Student: A glutamine sits between two leucines in a loop of this target, a BolA family protein from Gammaproteobacteria. The binder is an antibody Fv, with residues numbered sequentially along each chain.

Target: MNIEQMKDKLENALQLDECIVKGENGHFQVIAVSDIFTPLTRVKKQQLIYAVFVDEIATNAIHALTIKALTPAEWQKQKHFI

Starting design: VH: EVQLVESGGGLVQPGGSLRLSCAASGFTLSSFMMHWVRQAPGKGLEWVGWIQTRAGLTDYADSVKGRFTISADTSKNTAYLQMNSLRAEDTAVYYCARLTGYLNYWGQGTLVTVSS VL: DIQMTQSPSSLSASVGDRVTITCRASQDISNFLAWYQQKPGKAPKLLIYSASSLRSGVPSRFSGSGSGTDFTLTISSLQPEDFATYYCQQDKKFPFTFGQGTKVEIK

This is the structural model for those sequences.
Amino acid sequence: MNIEQMKDKLENALQLDECIVKGENGHFQVIAVSDIFTPLTRVKKQQLIYAVFVDEIATNAIHALTIKALTPAEWQKQKHFI
Amino acid sequence: EVQLVESGGGLVQPGGSLRLSCAASGFTLSSFMMHWVRQAPGKGLEWVGWIQTRAGLTDYADSVKGRFTISADTSKNTAYLQMNSLRAEDTAVYYCARLTGYLNYWGQGTLVTVSS
Amino acid sequence: DIQMTQSPSSLSASVGDRVTITCRASQDISNFLAWYQQKPGKAPKLLIYSASSLRSGVPSRFSGSGSGTDFTLTISSLQPEDFATYYCQQDKKFPFTFGQGTKVEIK
Repeated sequence: MNIEQMKDKLENALQLDECIVKGENGHFQVIAVSDIFTPLTRVKKQQLIYAVFVDEIATNAIHALTIKALTPAEWQKQKHFI
Repeated sequence: EVQLVESGGGLVQPGGSLRLSCAASGFTLSSFMMHWVRQAPGKGLEWVGWIQTRAGLTDYADSVKGRFTISADTSKNTAYLQMNSLRAEDTAVYYCARLTGYLNYWGQGTLVTVSS
Repeated sequence: DIQMTQSPSSLSASVGDRVTITCRASQDISNFLAWYQQKPGKAPKLLIYSASSLRSGVPSRFSGSGSGTDFTLTISSLQPEDFATYYCQQDKKFPFTFGQGTKVEIK
């Protein structure tokens, strides 16, 4: 699974302001920005992103996945350091 | 071809309960945020709530919170709306839908009438 | 909650007319706006997503514009099958909210 396939899958599953996927060879980082995350705890935001990729994680097509799930306000504060 | 088929609507008395079903085909329901939207006769559209089954997450509009529960059965590729403590203002056609971008699909709706 | 206000509530028009419907959000929703068409007894049908993107299979006489709080749906030359009720919807944040609708009727 490549970066563009992951980005497309995320954007088709969630209402995202920004979606950045980095990595290769099963080791990926996802940065997802949306107001849908506002009522969610840190754990629940991560669960929502993981749910998109349950099958790929189960088959080891994704070996390691680092998630940053941010509101747009959080994104504005953090985007220059990422 | 993506299809969503609602069922389980009918006539029910105030204070009663009813469970609606949304059978999905052409996609794996648990991979998406699934929504319920309702429309009172001759009125506009009102969002009811959503589920993401794999994440185990739901949320609800304030008007139904505490009375309605959204669930799913992944083995049947089906979502459910359990409606309890029904009121006359819950009378509506209920739609299930995927609402993300161009992958926007609605069922045909099922009518719920709450009347004495 | 984000309030969505459509204008007008109804309009009468003839085949061939240019029709414009507006939608205003109570706060900035960027381009997170959809337009739906609904005919009696049918589910809403998506016309426009992301404020201006035409859904595949929707006739090119439909167009959307706007960003932030003010949005417009335009039908460049009204056809007989376009007599329906139109709704805007924000999908920026929960709860998702809809405009009250605009009924387009035959003059």

How does the binder meet that glutamine?

Tutor: Target Gln15 hydrogen-bonds to heavy Thr100 and lies against light Asp91 and Phe96. The heavy CDR-H3 loop also meets target Asn12, while CDR-H2 covers a helical stretch from Lys44 to Asp55. All structures and all gains or losses in binding here are computed, with no measurement to confirm them. Each mutant is compared with the parent, the best design so far.

Student: What happens with heavy Leu57Tyr and light Lys92Arg together?

Tutor: The mutant ranks lower, so the parent stays. Heavy Leu57 rests against target Lys44 and Leu48, but tyrosine finds no lasting partner. Light position 92 trades salt bridges with target Asp17 and Asp35 for one with Asp8 and a backbone hydrogen bond to Asn12. The binder docks differently, and neither mutation can be blamed alone.

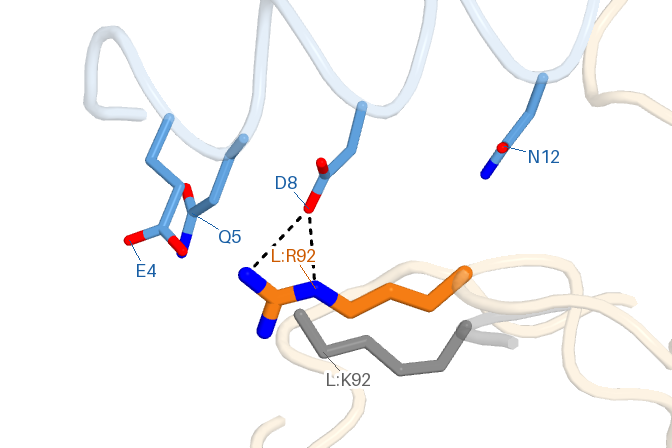
Light Lys92Arg near target Asp8 and Asn12, with the parent superposed on the new pose; in close-ups the old side chain is gray, the new one orange and target residues blue. These views use one predicted model apiece and draw its polar contacts as dashes; the description keeps to bonds found in a majority of the models.

Student: And heavy Tyr102Arg?

Tutor: It ranks far higher and becomes the parent. The tyrosine only grazes target Asn12, whereas arginine forms a salt bridge with Asp8. A long, positive side chain probably suits this acidic spot on the helix.

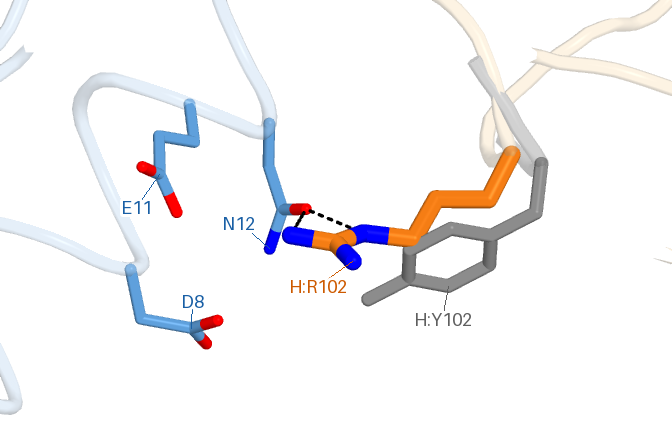
Heavy Tyr102Arg with target Asp8, Glu11 and Asn12.

Student: What about heavy Thr100Asn, Arg102His and Leu103Lys?

Tutor: By the model, this mutant is more likely to bind, and all three mutations carry forward. Thr100 lies against target Asn12, Leu14 and Gln15; Asn100 keeps the Asn12 contact and hydrogen-bonds to the backbone of Glu11 and Asn12. His102 gives up the Asp8 salt bridge, but Lys103 takes it over and hydrogen-bonds to Asn12, which leucine only touches. Heavy Ser31 and Met33 gain backbone hydrogen bonds to target Ala13 and Asn12, though some contacts elsewhere go. The richer polar network may explain the gain, but the credit belongs to the set.

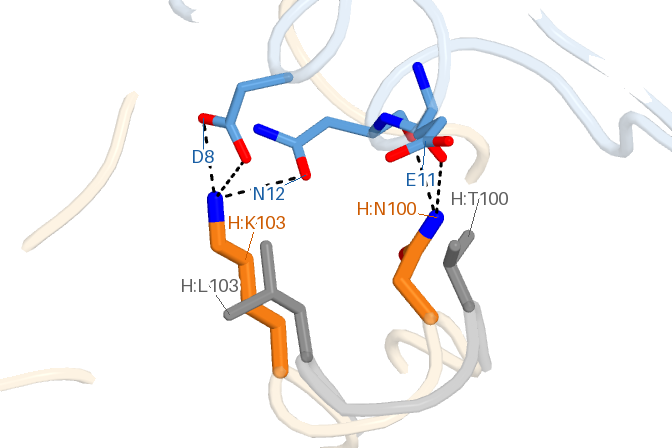
Heavy Thr100Asn and Leu103Lys with target Asp8, Glu11 and Asn12.

Student: How does heavy Asn100Tyr fare?

Tutor: Far lower in rank, so it is dropped. Tyrosine leans on target Leu14 and Gln15 in place of asparagine's hydrogen bonds to the target backbone. The binder shifts, and heavy Ser31 and Met33 lose their backbone bonds too. The ring seems too bulky for that close polar fit.

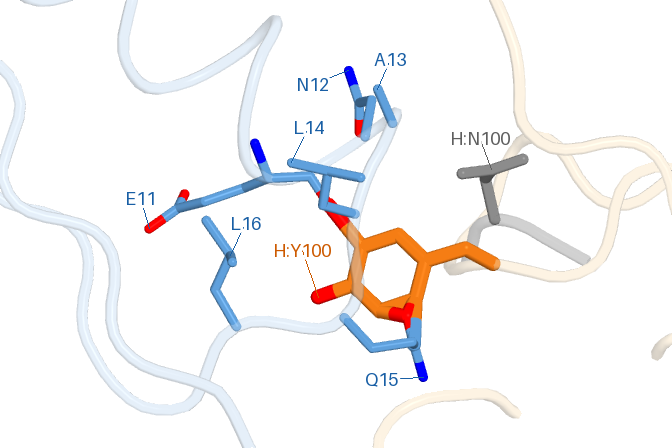
Heavy Asn100Tyr beside the target stretch from Glu11 to Leu16.

Student: Next, heavy Gly56Asp?

Tutor: The model makes it less likely to bind than the parent, which stays. Glycine has no lasting target contact, and aspartate merely brushes target Lys44, without a salt bridge. Neighboring CDR-H2 residues gain contacts, but heavy Ser31 and Met33 again lose their backbone bonds. Replacing a flexible glycine may alter how the binder sits.

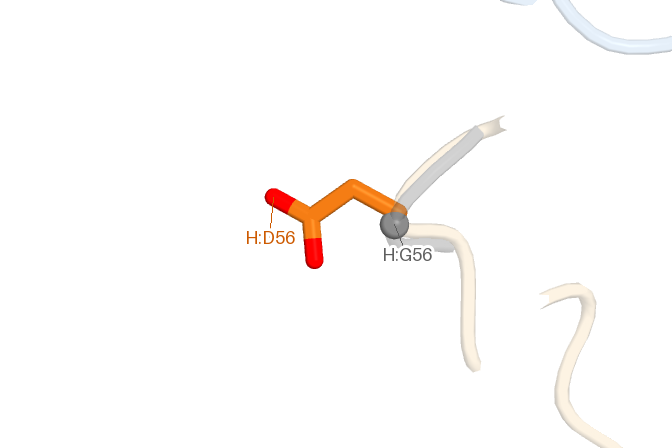
Heavy Gly56Asp, with no target residue near enough to draw.

Student: Suppose we combine heavy Phe32Ile, heavy Gln52Thr and light Phe32Tyr.

Tutor: That ranks much lower and is discarded. In the parent, these residues touch target Asn12, Ala13 and Asp17, respectively. The mutant cannot be placed reliably on the target, so there are no new contacts to read and no way to single out a cause.

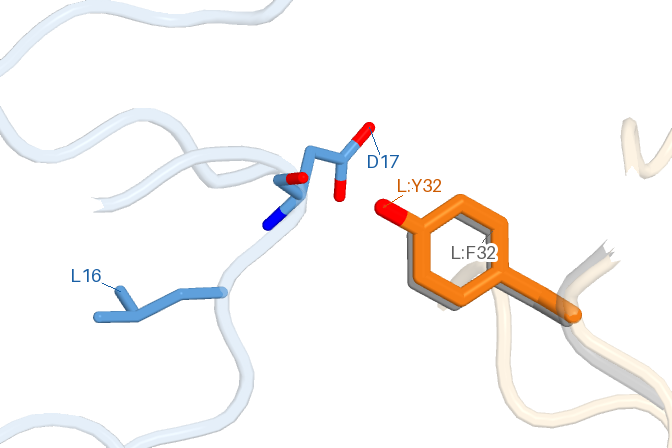
Light Phe32Tyr, overlaid on the parent's pose, with target Leu16 and Asp17.

Student: What does light Phe94Arg do?

Tutor: Binding becomes far less likely, by the model, and phenylalanine stays. Its ring lies against target Gln15 and Ile36; with arginine, no dependable docking emerges. A charged group is presumably a poor substitute for a ring covering a hydrophobic isoleucine.

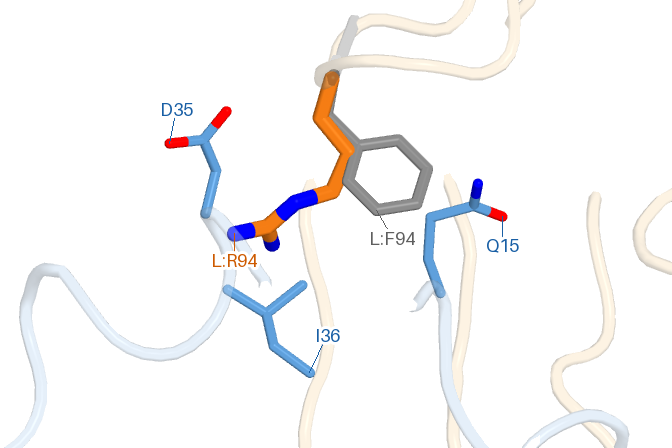
Light Phe94Arg, overlaid on the parent's pose, with target Gln15, Asp35 and Ile36.

Student: And heavy Met33Ala, Gln52Tyr and Asn100Tyr?

Tutor: This mutant falls far below the parent and is not kept. Its placement is uncertain. It removes the methionine side chain that meets target Leu14 and Gln15, enlarges the residue beside Ala13, and replaces the hydrogen-bonding asparagine. Asn100Tyr is already very costly alone, so we learn little about the other two.

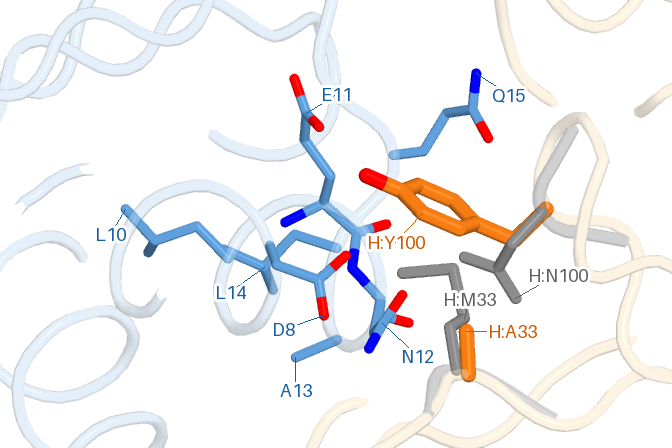
Heavy Asn100Tyr and Met33Ala, overlaid on the parent's pose, with target Glu11, Asn12, Leu14 and Gln15.

Student: How about heavy Phe32Met, Trp50Arg and Ala55Tyr?

Tutor: They rank far lower together, leaving the parent unchanged. Heavy Phe32 normally meets target Asn12, Trp50 skims Ile36, and Ala55 sits against Leu48. The model settles on no trustworthy arrangement for the mutant. Added charge near Ile36 or crowding at Leu48 could contribute, but both are guesses.

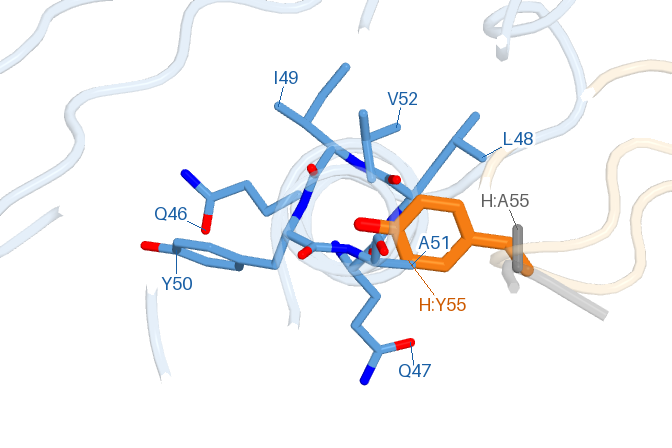
Heavy Ala55Tyr, overlaid on the parent's pose, beside the target stretch from Gln46 to Val52.

Student: What comes of heavy Ser31Asn with Asn100His?

Tutor: The pair ranks lower and is set aside. Asn31 keeps serine's backbone bond to target Ala13. His100 still bonds to the backbone of Glu11 and also bonds to Asn12, while heavy Arg54 loses its bond to the backbone of target Val52. So much survives that the contacts do not clearly explain the drop.

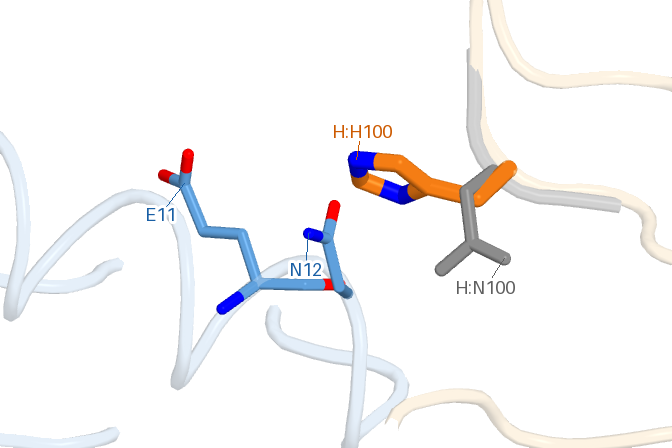
Heavy Asn100His with target Glu11 and Asn12.

Student: And heavy Ser31Trp with light Phe94Asn?

Tutor: By the model, this mutant is much less likely to bind, so neither mutation stays. Tryptophan loses the backbone bond to target Ala13 and only skims that residue and Asn12. Asparagine gives up the ring's contacts with target Gln15 and Ile36. That fits a need for phenylalanine at light 94, though the tryptophan may share the blame.

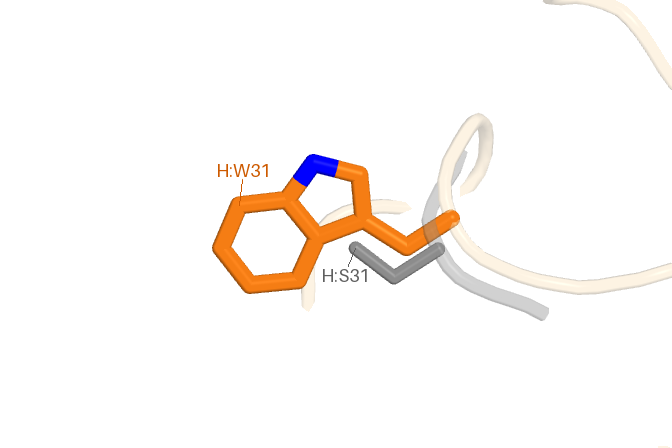
Heavy Ser31Trp, with no target residue near enough to draw.

Student: Where do heavy Leu57Lys, light Phe32Tyr and light Asp91Gly land?

Tutor: Far lower than the parent, which is retained. There, heavy Leu57 meets target Leu48, light Phe32 meets Asp17, and light Asp91 makes a backbone hydrogen bond with Gln15. The mutant has no reliable docked structure. Lysine may sit badly in the hydrophobic surroundings of Leu48, but it is not isolated here.

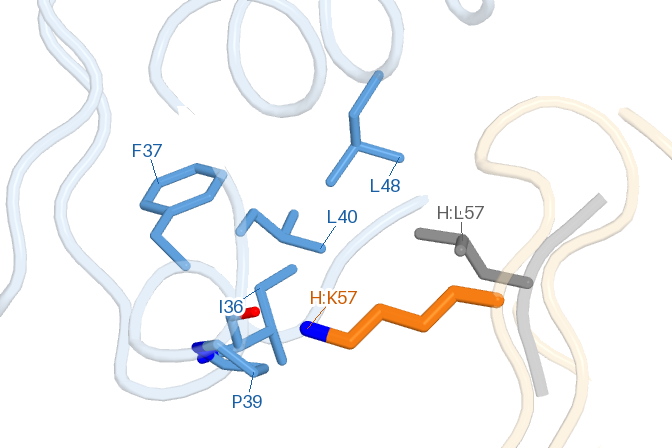
Heavy Leu57Lys, overlaid on the parent's pose, with target Ile36, Leu40 and Leu48.

Student: What about heavy Leu57Trp and light Phe32His?

Tutor: The mutant ranks lower and goes no further. Tryptophan reaches beyond target Leu48 to Ile36 and Leu40, and histidine keeps the Asp17 contact. Light Lys92 even gains a salt bridge with target Asp35, though heavy Ala55 leaves Leu48. The contacts offer no clear reason, and a wider footprint evidently need not rank higher.

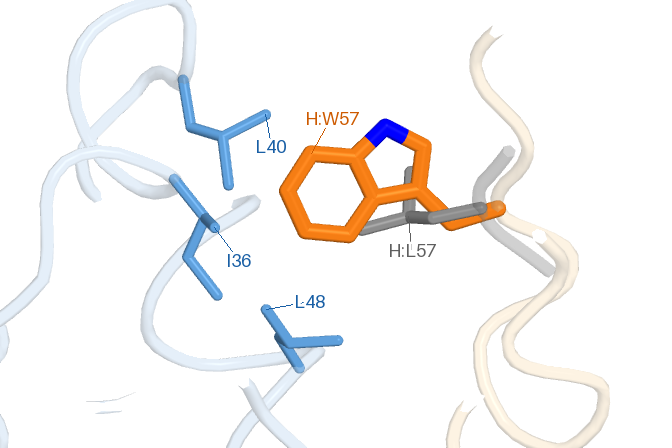
Heavy Leu57Trp with target Ile36, Leu40 and Leu48.

Student: And heavy Asn100Asp alone?

Tutor: It ranks far lower, so asparagine stays. The mutant cannot be docked with any certainty. Aspartate has nearly the same shape, but lacks the amide that can donate hydrogen bonds to the backbone of target Glu11 and Asn12. It also brings negative charge near Glu11. Together with the tyrosine result, this suggests that both size and chemistry matter here.

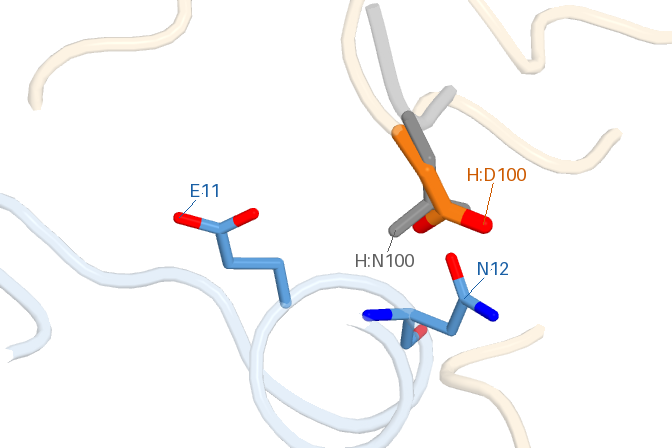
Heavy Asn100Asp, overlaid on the parent's pose, with target Glu11 and Asn12.

Student: What is the effect of heavy Leu57Asn?

Tutor: The model rates it far less likely to bind, and leucine is kept. Asparagine still touches target Leu48, and heavy Gln52 gains a bond to that residue's backbone. However, heavy Ala55 leaves Leu48, and heavy Arg54 loses its hold on target Ala51 and Val52. Leucine's nonpolar shape probably helps seat the whole loop.

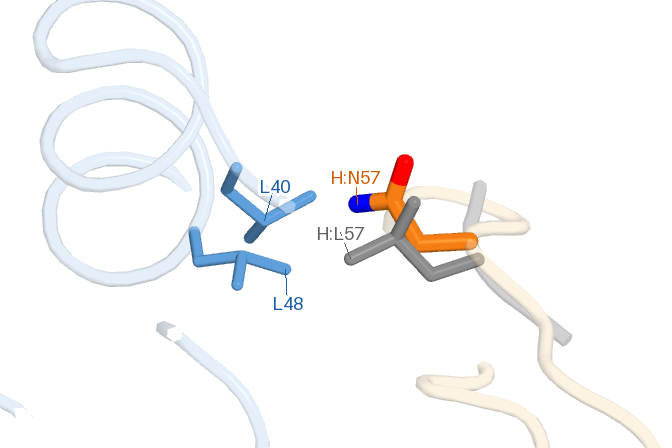
Heavy Leu57Asn with target Leu40 and Leu48.

Student: How do heavy Ser30Gly and Arg54Phe compare with the parent?

Tutor: They rank higher, and both are kept. Arg54 forms a salt bridge with target Asp55 and a bond to the Val52 backbone, but lies near the like-charged Lys9. Phenylalanine gives up those bonds and rests against Ala51 and Val54. Gly30 grazes Ala51, where serine has no lasting contact. Heavy Thr28 now hydrogen-bonds to target Asp55, and heavy Ser31 to the backbone of Ala51 and Val52, while several backbone bonds around Glu11 to Ala13 are lost. Less repulsion and better hydrophobic cover may explain the gain, though neither mutation is tested alone.

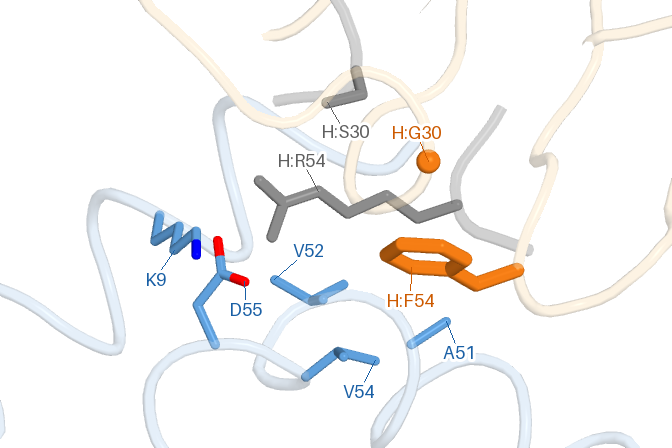
Heavy Arg54Phe and Ser30Gly with target Lys9, Ala51, Val52, Val54 and Asp55.

Student: Which design is best overall?

Tutor: That last mutant, which ranks far higher than the start and has a confidently predicted interface. It carries heavy Ser30Gly, Arg54Phe, Thr100Asn, Tyr102His and Leu103Lys, with the light chain unchanged.

Final design: VH: EVQLVESGGGLVQPGGSLRLSCAASGFTLGSFMMHWVRQAPGKGLEWVGWIQTFAGLTDYADSVKGRFTISADTSKNTAYLQMNSLRAEDTAVYYCARLNGHKNYWGQGTLVTVSS VL: DIQMTQSPSSLSASVGDRVTITCRASQDISNFLAWYQQKPGKAPKLLIYSASSLRSGVPSRFSGSGSGTDFTLTISSLQPEDFATYYCQQDKKFPFTFGQGTKVEIK

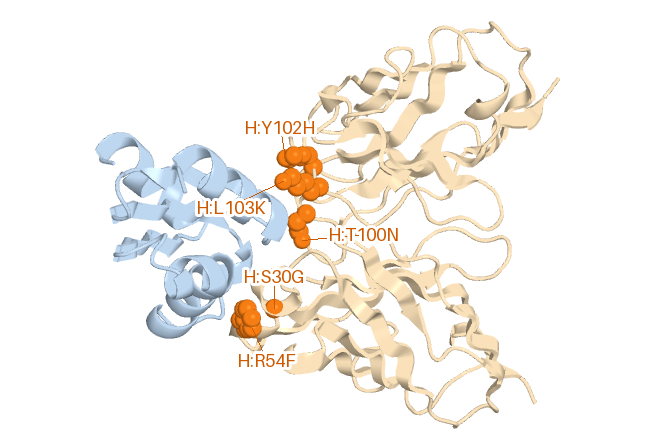
The final complex, with the target pale blue, the binder pale orange and side chains that differ from the start as orange spheres.

Student: So what does this target want from a binder?

Tutor: The predictions favor a positive side chain reaching target Asp8, first from heavy Arg102 and finally from heavy Lys103. At heavy 100 they favor a small, neutral hydrogen-bonding residue: in the final design, asparagine lies against target Asn12 and Leu14 and bonds to Gln15. Light Asp91, Phe94 and Phe96 also surround that glutamine, and light Lys92 pairs with target Asp17.

The nonpolar patches appear to want nonpolar partners: light Phe94 on target Ile36, heavy Leu57 on Leu40 and Leu48, and heavy Phe54, introduced alongside Gly30, on Ala51 and Val54. Small hydroxyl-bearing residues, heavy Thr28 and Ser31, supply hydrogen bonds around target Ala51 to Asp55.

The predictions argue against tyrosine or aspartate at heavy 100, aspartate at heavy 56, asparagine at heavy 57 and arginine at light 94. Larger rings at heavy 57 also appear only in lower-ranked mutants, though always with a second mutation.